# A nanobody against a Pilibacter termitis nucleotidyltransferase domain

The starting design is a nanobody that sits with all three CDR loops and part of its framework against the polymerase beta nucleotidyltransferase domain-containing protein of Pilibacter termitis.

Target: MVYTIEEIKEKVRPIAEKYEVPKIYIFGSYAKGQADSESDVDILYQKKGSKVIGFVKYEFQEELEKTLGLETDIITLESLNHEKNREHLPLFIGRVEHDKVLIYEK

Starting nanobody: QVQLVETGGGLVQPGGSLKLSCAASGSIVRKYAMGWYRQAPGKQRELVATMFKDGGTYSEDSVKGRFTISRDNAKNTVYLQMNSLKPEDTAVYYCNAFRFRAGGEDYWGQGTQVTVSS

In silico complex, binder last:
């Protein structure tokens, strides 16, 4: 199955509200309109100001996956600049910034 | 759990070619960003090339035009075609599979040696 962006917005909104996430974007194949039945949903969210702290990120990811019925990749705006992801970040920063589509804002 | 096995390394003369393979366990090459890295003696490990999930690619300037990353989804394998090899390309080459999830998913193979000498 392949969601429209509007369908993703509708499914994500109650979860974003529950965890008080200020902003959520998608990127990757769904954001580019290139998703197929094997595509996962790539999520970029603002952690600062949210309740997604510590181990709660696993619950957040699980709830997103249950609601969407698809695997999700999740990354935070904060981790795009974090040193531990440095080996991969130069490859992803430009692509994520170019492709991202805002799907939720508080 | 992901296991990665690199093959195709060896000894080659300057100007020669090699094709490295990275076989992954499970059907994962579409779900991960797949990368080739290398580490020369006494140096830090450096990125060589990446295949993004959407099929887009990136190569470092030092290998751009000489090395090409590709994938075969049916074989769950990623390749690095290395042409016009130079002595400075001598290194252990590692395959990497990376995915943004809660907790992170970052897997490395054990490496394959590439030696370029006259």

Numbering is sequential along each chain, with no antibody scheme. Every structure and effect on binding here is computed, not measured.

The binder's R30, K31, K53 and R99 meet an acidic patch made of target D36, D40, D42, E71 and D73. Binder L47, T50, F52, Y58 and F98 cover a greasy surface around target L91 and F92, while the CDR3 tip reaches target K57, Y58 and Q61. Each step mutates the reference, the best design so far. Mutations always belong to the binder.

## CDR3 along the target's strand and helix

Q: How does F100→Y stack up against the reference on predicted binding?

A: Roughly level, so the reference stays. In CDR3, tyrosine packs against target I75 and F92 as phenylalanine does. The backbone hydrogen bond to target I74 goes, as does the packing of binder A33 and F98 on target F92. The hydroxyl seems tolerated but gains no partner.

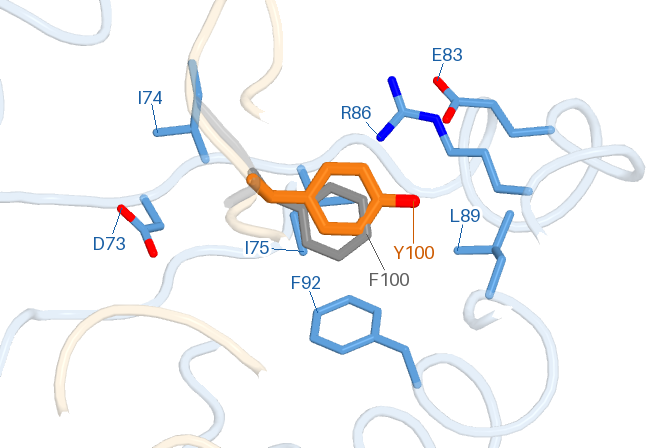
F100→Y near target I74, I75 and F92, with the old side chain gray, the new one orange and target residues blue. In every panel, a dashed line is a polar contact in that particular model; only those that persist from model to model count as bonds in the text.

Q: Is A102→P with D106→N harmful or helpful?

A: Harmful, by prediction, and no reliable pose emerges. In the reference, A102 nestles against target K57, Y58 and Q61, with a backbone hydrogen bond to Q61, while D106 only grazes target H88. Proline may constrain the CDR3 tip awkwardly, though either mutation could be responsible.

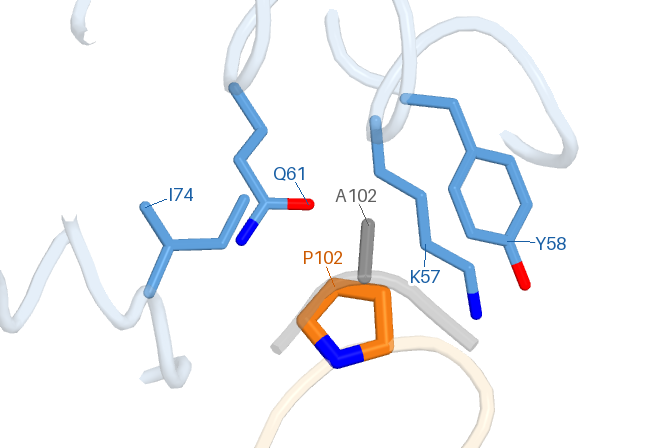
A102→P near target K57, Y58 and Q61.

## CDR2 and the surface around target L91

Q: Suppose we introduce Y58→G and G104→I. What happens to binding?

A: Predicted binding increases greatly, and this becomes the reference. Glycine gives up most of the CDR2 tyrosine's packing on target L91, and I104 in CDR3 merely brushes target N85. Nearby, binder L47 gains target P90, F98 gains target L89, and Y37 moves its hydrogen bond to the backbone of target H88. Binder R45 loses its salt bridge to target E87, and A33 leaves target F92. Removing the ring may let this face settle differently, but neither mutation is tested alone.

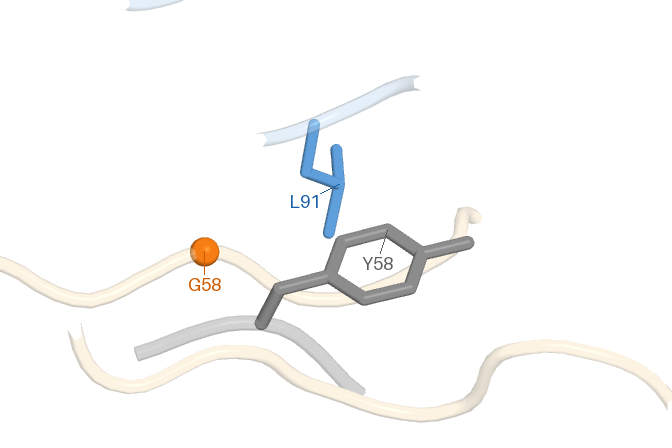
Y58→G beside target L91.

Q: In what direction, if any, would F52→G with D54→S move binding?

A: Sharply downward in the prediction, with no trustworthy pose. The reference's F52 lies against target L91, F92 and R95, and D54 forms salt bridges with target K32 and R95. Stripping both ring and charge probably leaves CDR2 little to hold with.

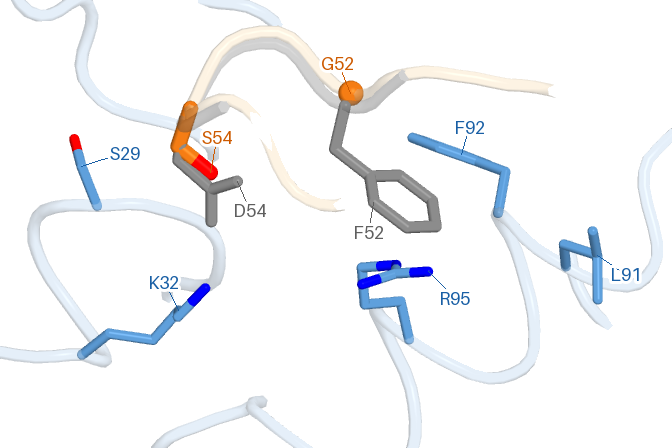
F52→G and D54→S near target K32, L91, F92 and R95.

Q: How does G58→N with G103→L compare with the reference?

A: Far behind on predicted binding. Both glycines barely reach the target, whereas N58 packs on target L91 and L103 on target Y58. Meanwhile binder D54 loses its salt bridge to target K32, and R101 its backbone hydrogen bonds to target Q61 and I74. The added bulk may displace better contacts.

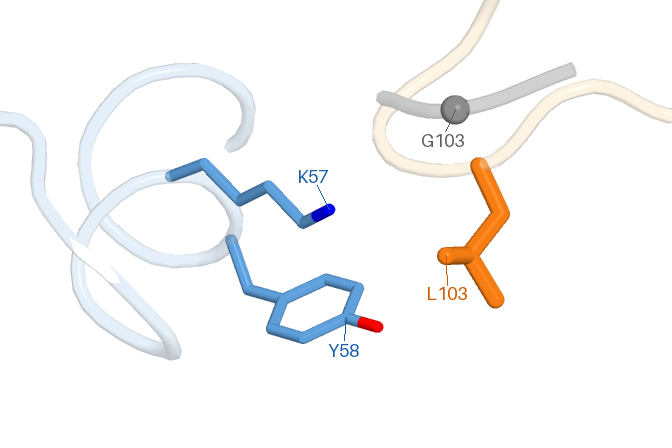
G103→L near target K57 and Y58.

Q: Does G58→Y with F98→Y help or harm?

A: It is predicted to harm, badly. The restored tyrosine packs on target L91 again, and Y98 keeps phenylalanine's contacts with target L89 and F92. However, binder L47 leaves target P90 and L91, and Y37 loses its bond to target H88's backbone. This fits a preference for glycine at binder position 58, although the hydroxyl at 98 may contribute.

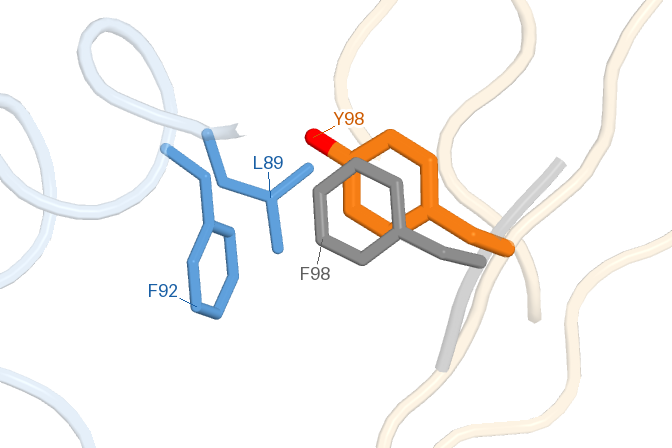
F98→Y beside target L89 and F92.

## CDR1 and the neighbouring loops

Q: What happens to binding with R30→W and F52→R?

A: Modelled binding falls steeply, and the pose is uncertain. Tryptophan cannot replace the salt bridges from R30 in CDR1 to target D36 and E38. Arginine at 52 would bring charge to target L91 and F92, close to the positive R95. Either mismatch could account for the result.

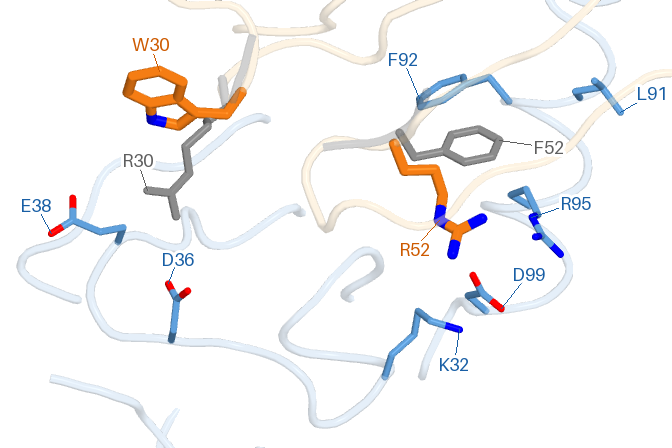
R30→W and F52→R with target D36, E38, L91, F92 and R95.

Q: Which way would R101→T with G103→E move binding?

A: Downward, as computed. R101 forms salt bridges with target E65 and D73 and backbone hydrogen bonds with Q61 and I74; threonine only skims I74. E103, like glycine, hardly touches target K57, so no salt bridge compensates. Losing arginine's reach and charge is a plausible cause.

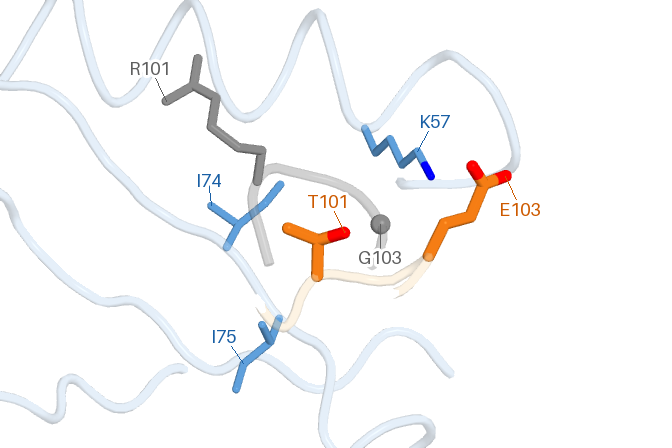
R101→T and G103→E near target K57, I74 and I75, with the old binder laid onto the new pose.

Q: Where does R30→S with A102→R stand against the reference?

A: Behind it in predicted binding. Serine gives up the salt bridges to target D36 and E38. R102 keeps the backbone bond to target K57 and adds a hydrogen bond to Q61, but no longer packs on K57 or I74, and binder R101 loses target D73. The lost charge pairs probably outweigh the addition.

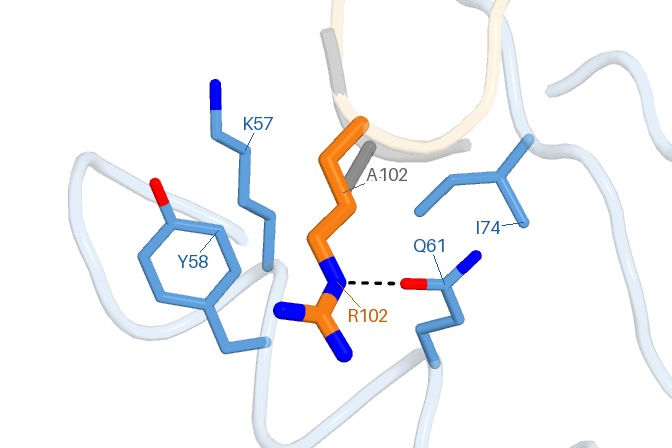
A102→R near target K57, Y58, Q61 and I74.

Q: Is A33→V harmful or helpful?

A: Helpful, the prediction suggests, and it becomes the reference. Alanine at this CDR1 position has no steady contact, whereas valine reaches target F92. Its extra methyl groups likely fill space beside the ring. The gain comes even though binder D54 loses its salt bridge to target K32 and R101 its backbone bond to Q61.

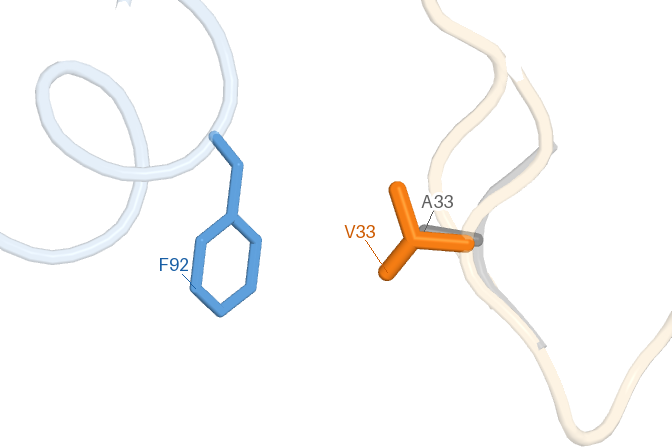
A33→V beside target F92.

## CDR2 between the greasy and acidic patches

Q: If we introduce F52→V and N96→T, what happens to binding?

A: Predicted binding drops a long way. Valine retains target F92 and R95 but misses L91, and T96 in CDR3 loses asparagine's faint touch on target H88. Binder F98 also leaves target F92, though D54 regains target K32. Hydrophobicity alone may be insufficient at 52 without the ring's span.

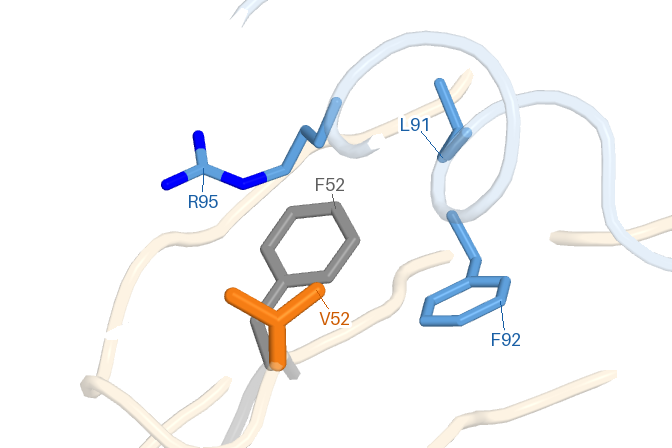
F52→V near target L91, F92 and R95.

Q: In what direction would K53→Y with G58→P shift binding?

A: Far downward in the model, which finds no dependable pose. K53 forms salt bridges with target D40, D42 and D73, which neutral tyrosine cannot do. Proline also restricts the backbone where glycine sits near target L91. Their effects cannot be separated.

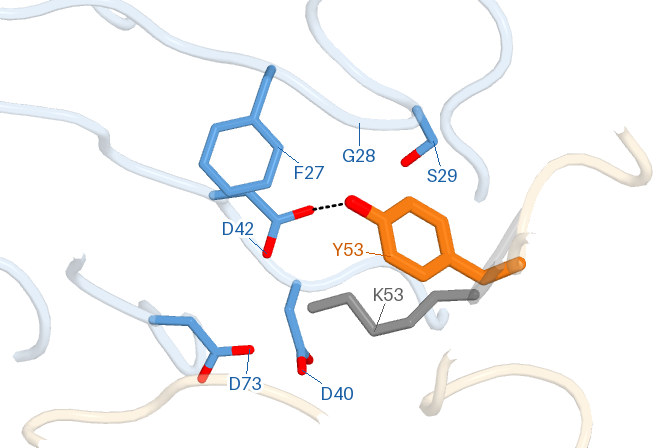
K53→Y near target D40, D42 and D73.

Q: How does F52→Y with D54→N measure up to the reference?

A: Far behind by prediction, again without a settled pose. Tyrosine adds a hydroxyl to the ring lying against target L91, F92 and R95, and asparagine removes the charge paired with R95. Both look conservative, yet an ill-fitting hydroxyl or a lost salt bridge could be costly.

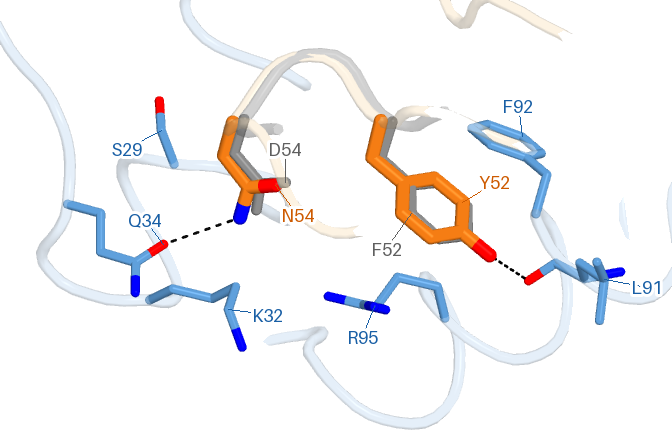
F52→Y and D54→N near target K32, L91, F92 and R95.

## CDR1 and its surroundings

Q: Is V33→A with G56→A a help or a hindrance?

A: A hindrance to predicted binding. Alanine at 33 loses target F92, while A56 in CDR2 grazes target R95 just as glycine does. Binder R101 trades a salt bridge to target E71 for a backbone bond to Q61. The decline agrees with valine's earlier benefit, though A56 may share in it.

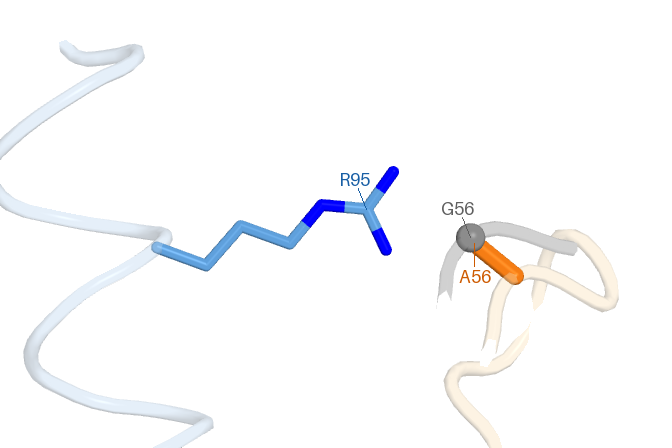
G56→A beside target R95.

Q: What becomes of binding with I28→P and M34→T?

A: Computed binding increases, and this becomes the reference. Neither CDR1 position steadily touches the target, before or after. In CDR3, R101 gains packing on target Q61 and a hydrogen bond to target T72's backbone while losing E71, and A102 gains a backbone bond to Q61. An indirect effect on loop shape is possible, but the contacts do not reveal how.

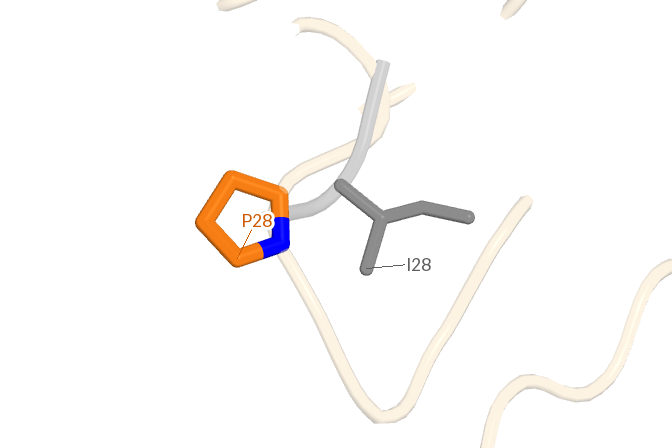
I28→P, with no target residue close enough to draw.

## CDR3 at the acidic patch

Q: Which way, if any, would R99→Y with R101→Q move binding?

A: Steeply downward, the model predicts. Y99 has no steady contact, where arginine pairs with target D40, E71 and D73. Q101 packs on target Y58 and hydrogen-bonds to Q61 but lacks the salt bridges to E65 and D73. Binder A102 replaces F100 in bonding to target I74's backbone, suggesting that the loop shifts once its charges are gone.

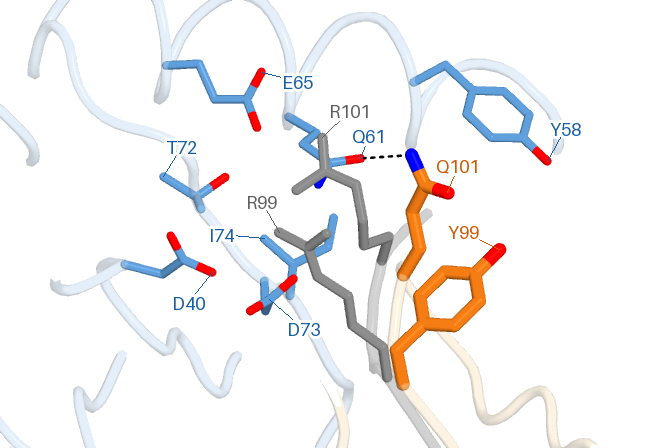
R99→Y and R101→Q near target D40, Q61, E65 and D73.

Q: How does R101→Y alone stack up against the reference?

A: Far behind in predicted binding. Tyrosine packs on target Q61 and E65 and hydrogen-bonds to E65, but the salt bridges to E65 and D73 and the bond to T72's backbone disappear. Binder F100 also leaves target L89. As with threonine and glutamine, neutral contacts seem a poor substitute for arginine's charge.

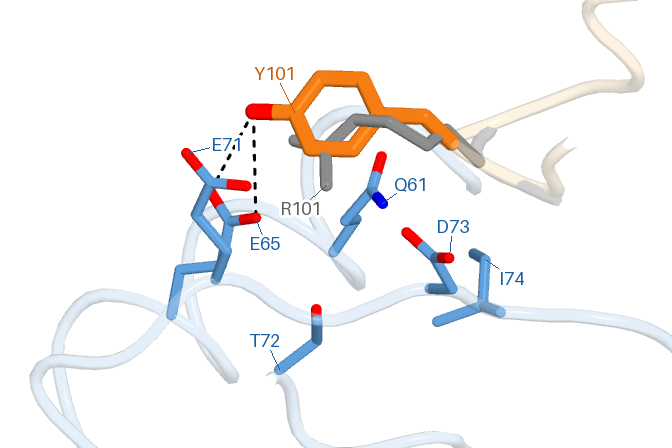
R101→Y near target Q61, E65, T72 and D73.

## What this target wants

The best design overall carries Y58→G, G104→I, A33→V, I28→P and M34→T. It is predicted to bind far better than the start, with a confidently modelled interface.

Final nanobody: QVQLVETGGGLVQPGGSLKLSCAASGSPVRKYVTGWYRQAPGKQRELVATMFKDGGTGSEDSVKGRFTISRDNAKNTVYLQMNSLKPEDTAVYYCNAFRFRAGIEDYWGQGTQVTVSS

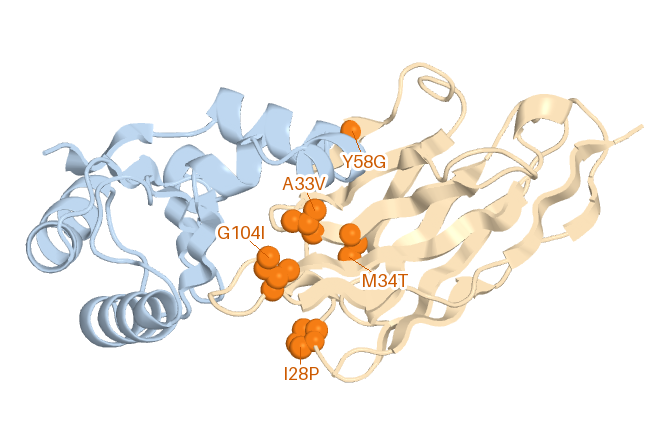
The final complex, with the target pale blue, the binder pale orange and side chains that differ from the start as orange spheres.

The predictions favor long, positive binder side chains facing the target's acidic residues: R30, K31, K53, R99 and R101. The evidence is clearest for R101, which is changed alone, while K31 is untested. Binder D54 supplies the opposite charge for target R95.

Over target L89 to F92, they favor hydrophobic packing from binder V33, L47, F52, F98 and F100, with tyrosine tolerated at 100. Small residues appear to suit binder positions 58, 102 and 103. P28, T34 and I104 are carried forward without individual proof of benefit.

The predictions discourage neutralizing the charged anchors, replacing F52, or adding bulk at 58 and the CDR3 tip, though most of that evidence comes from paired mutations.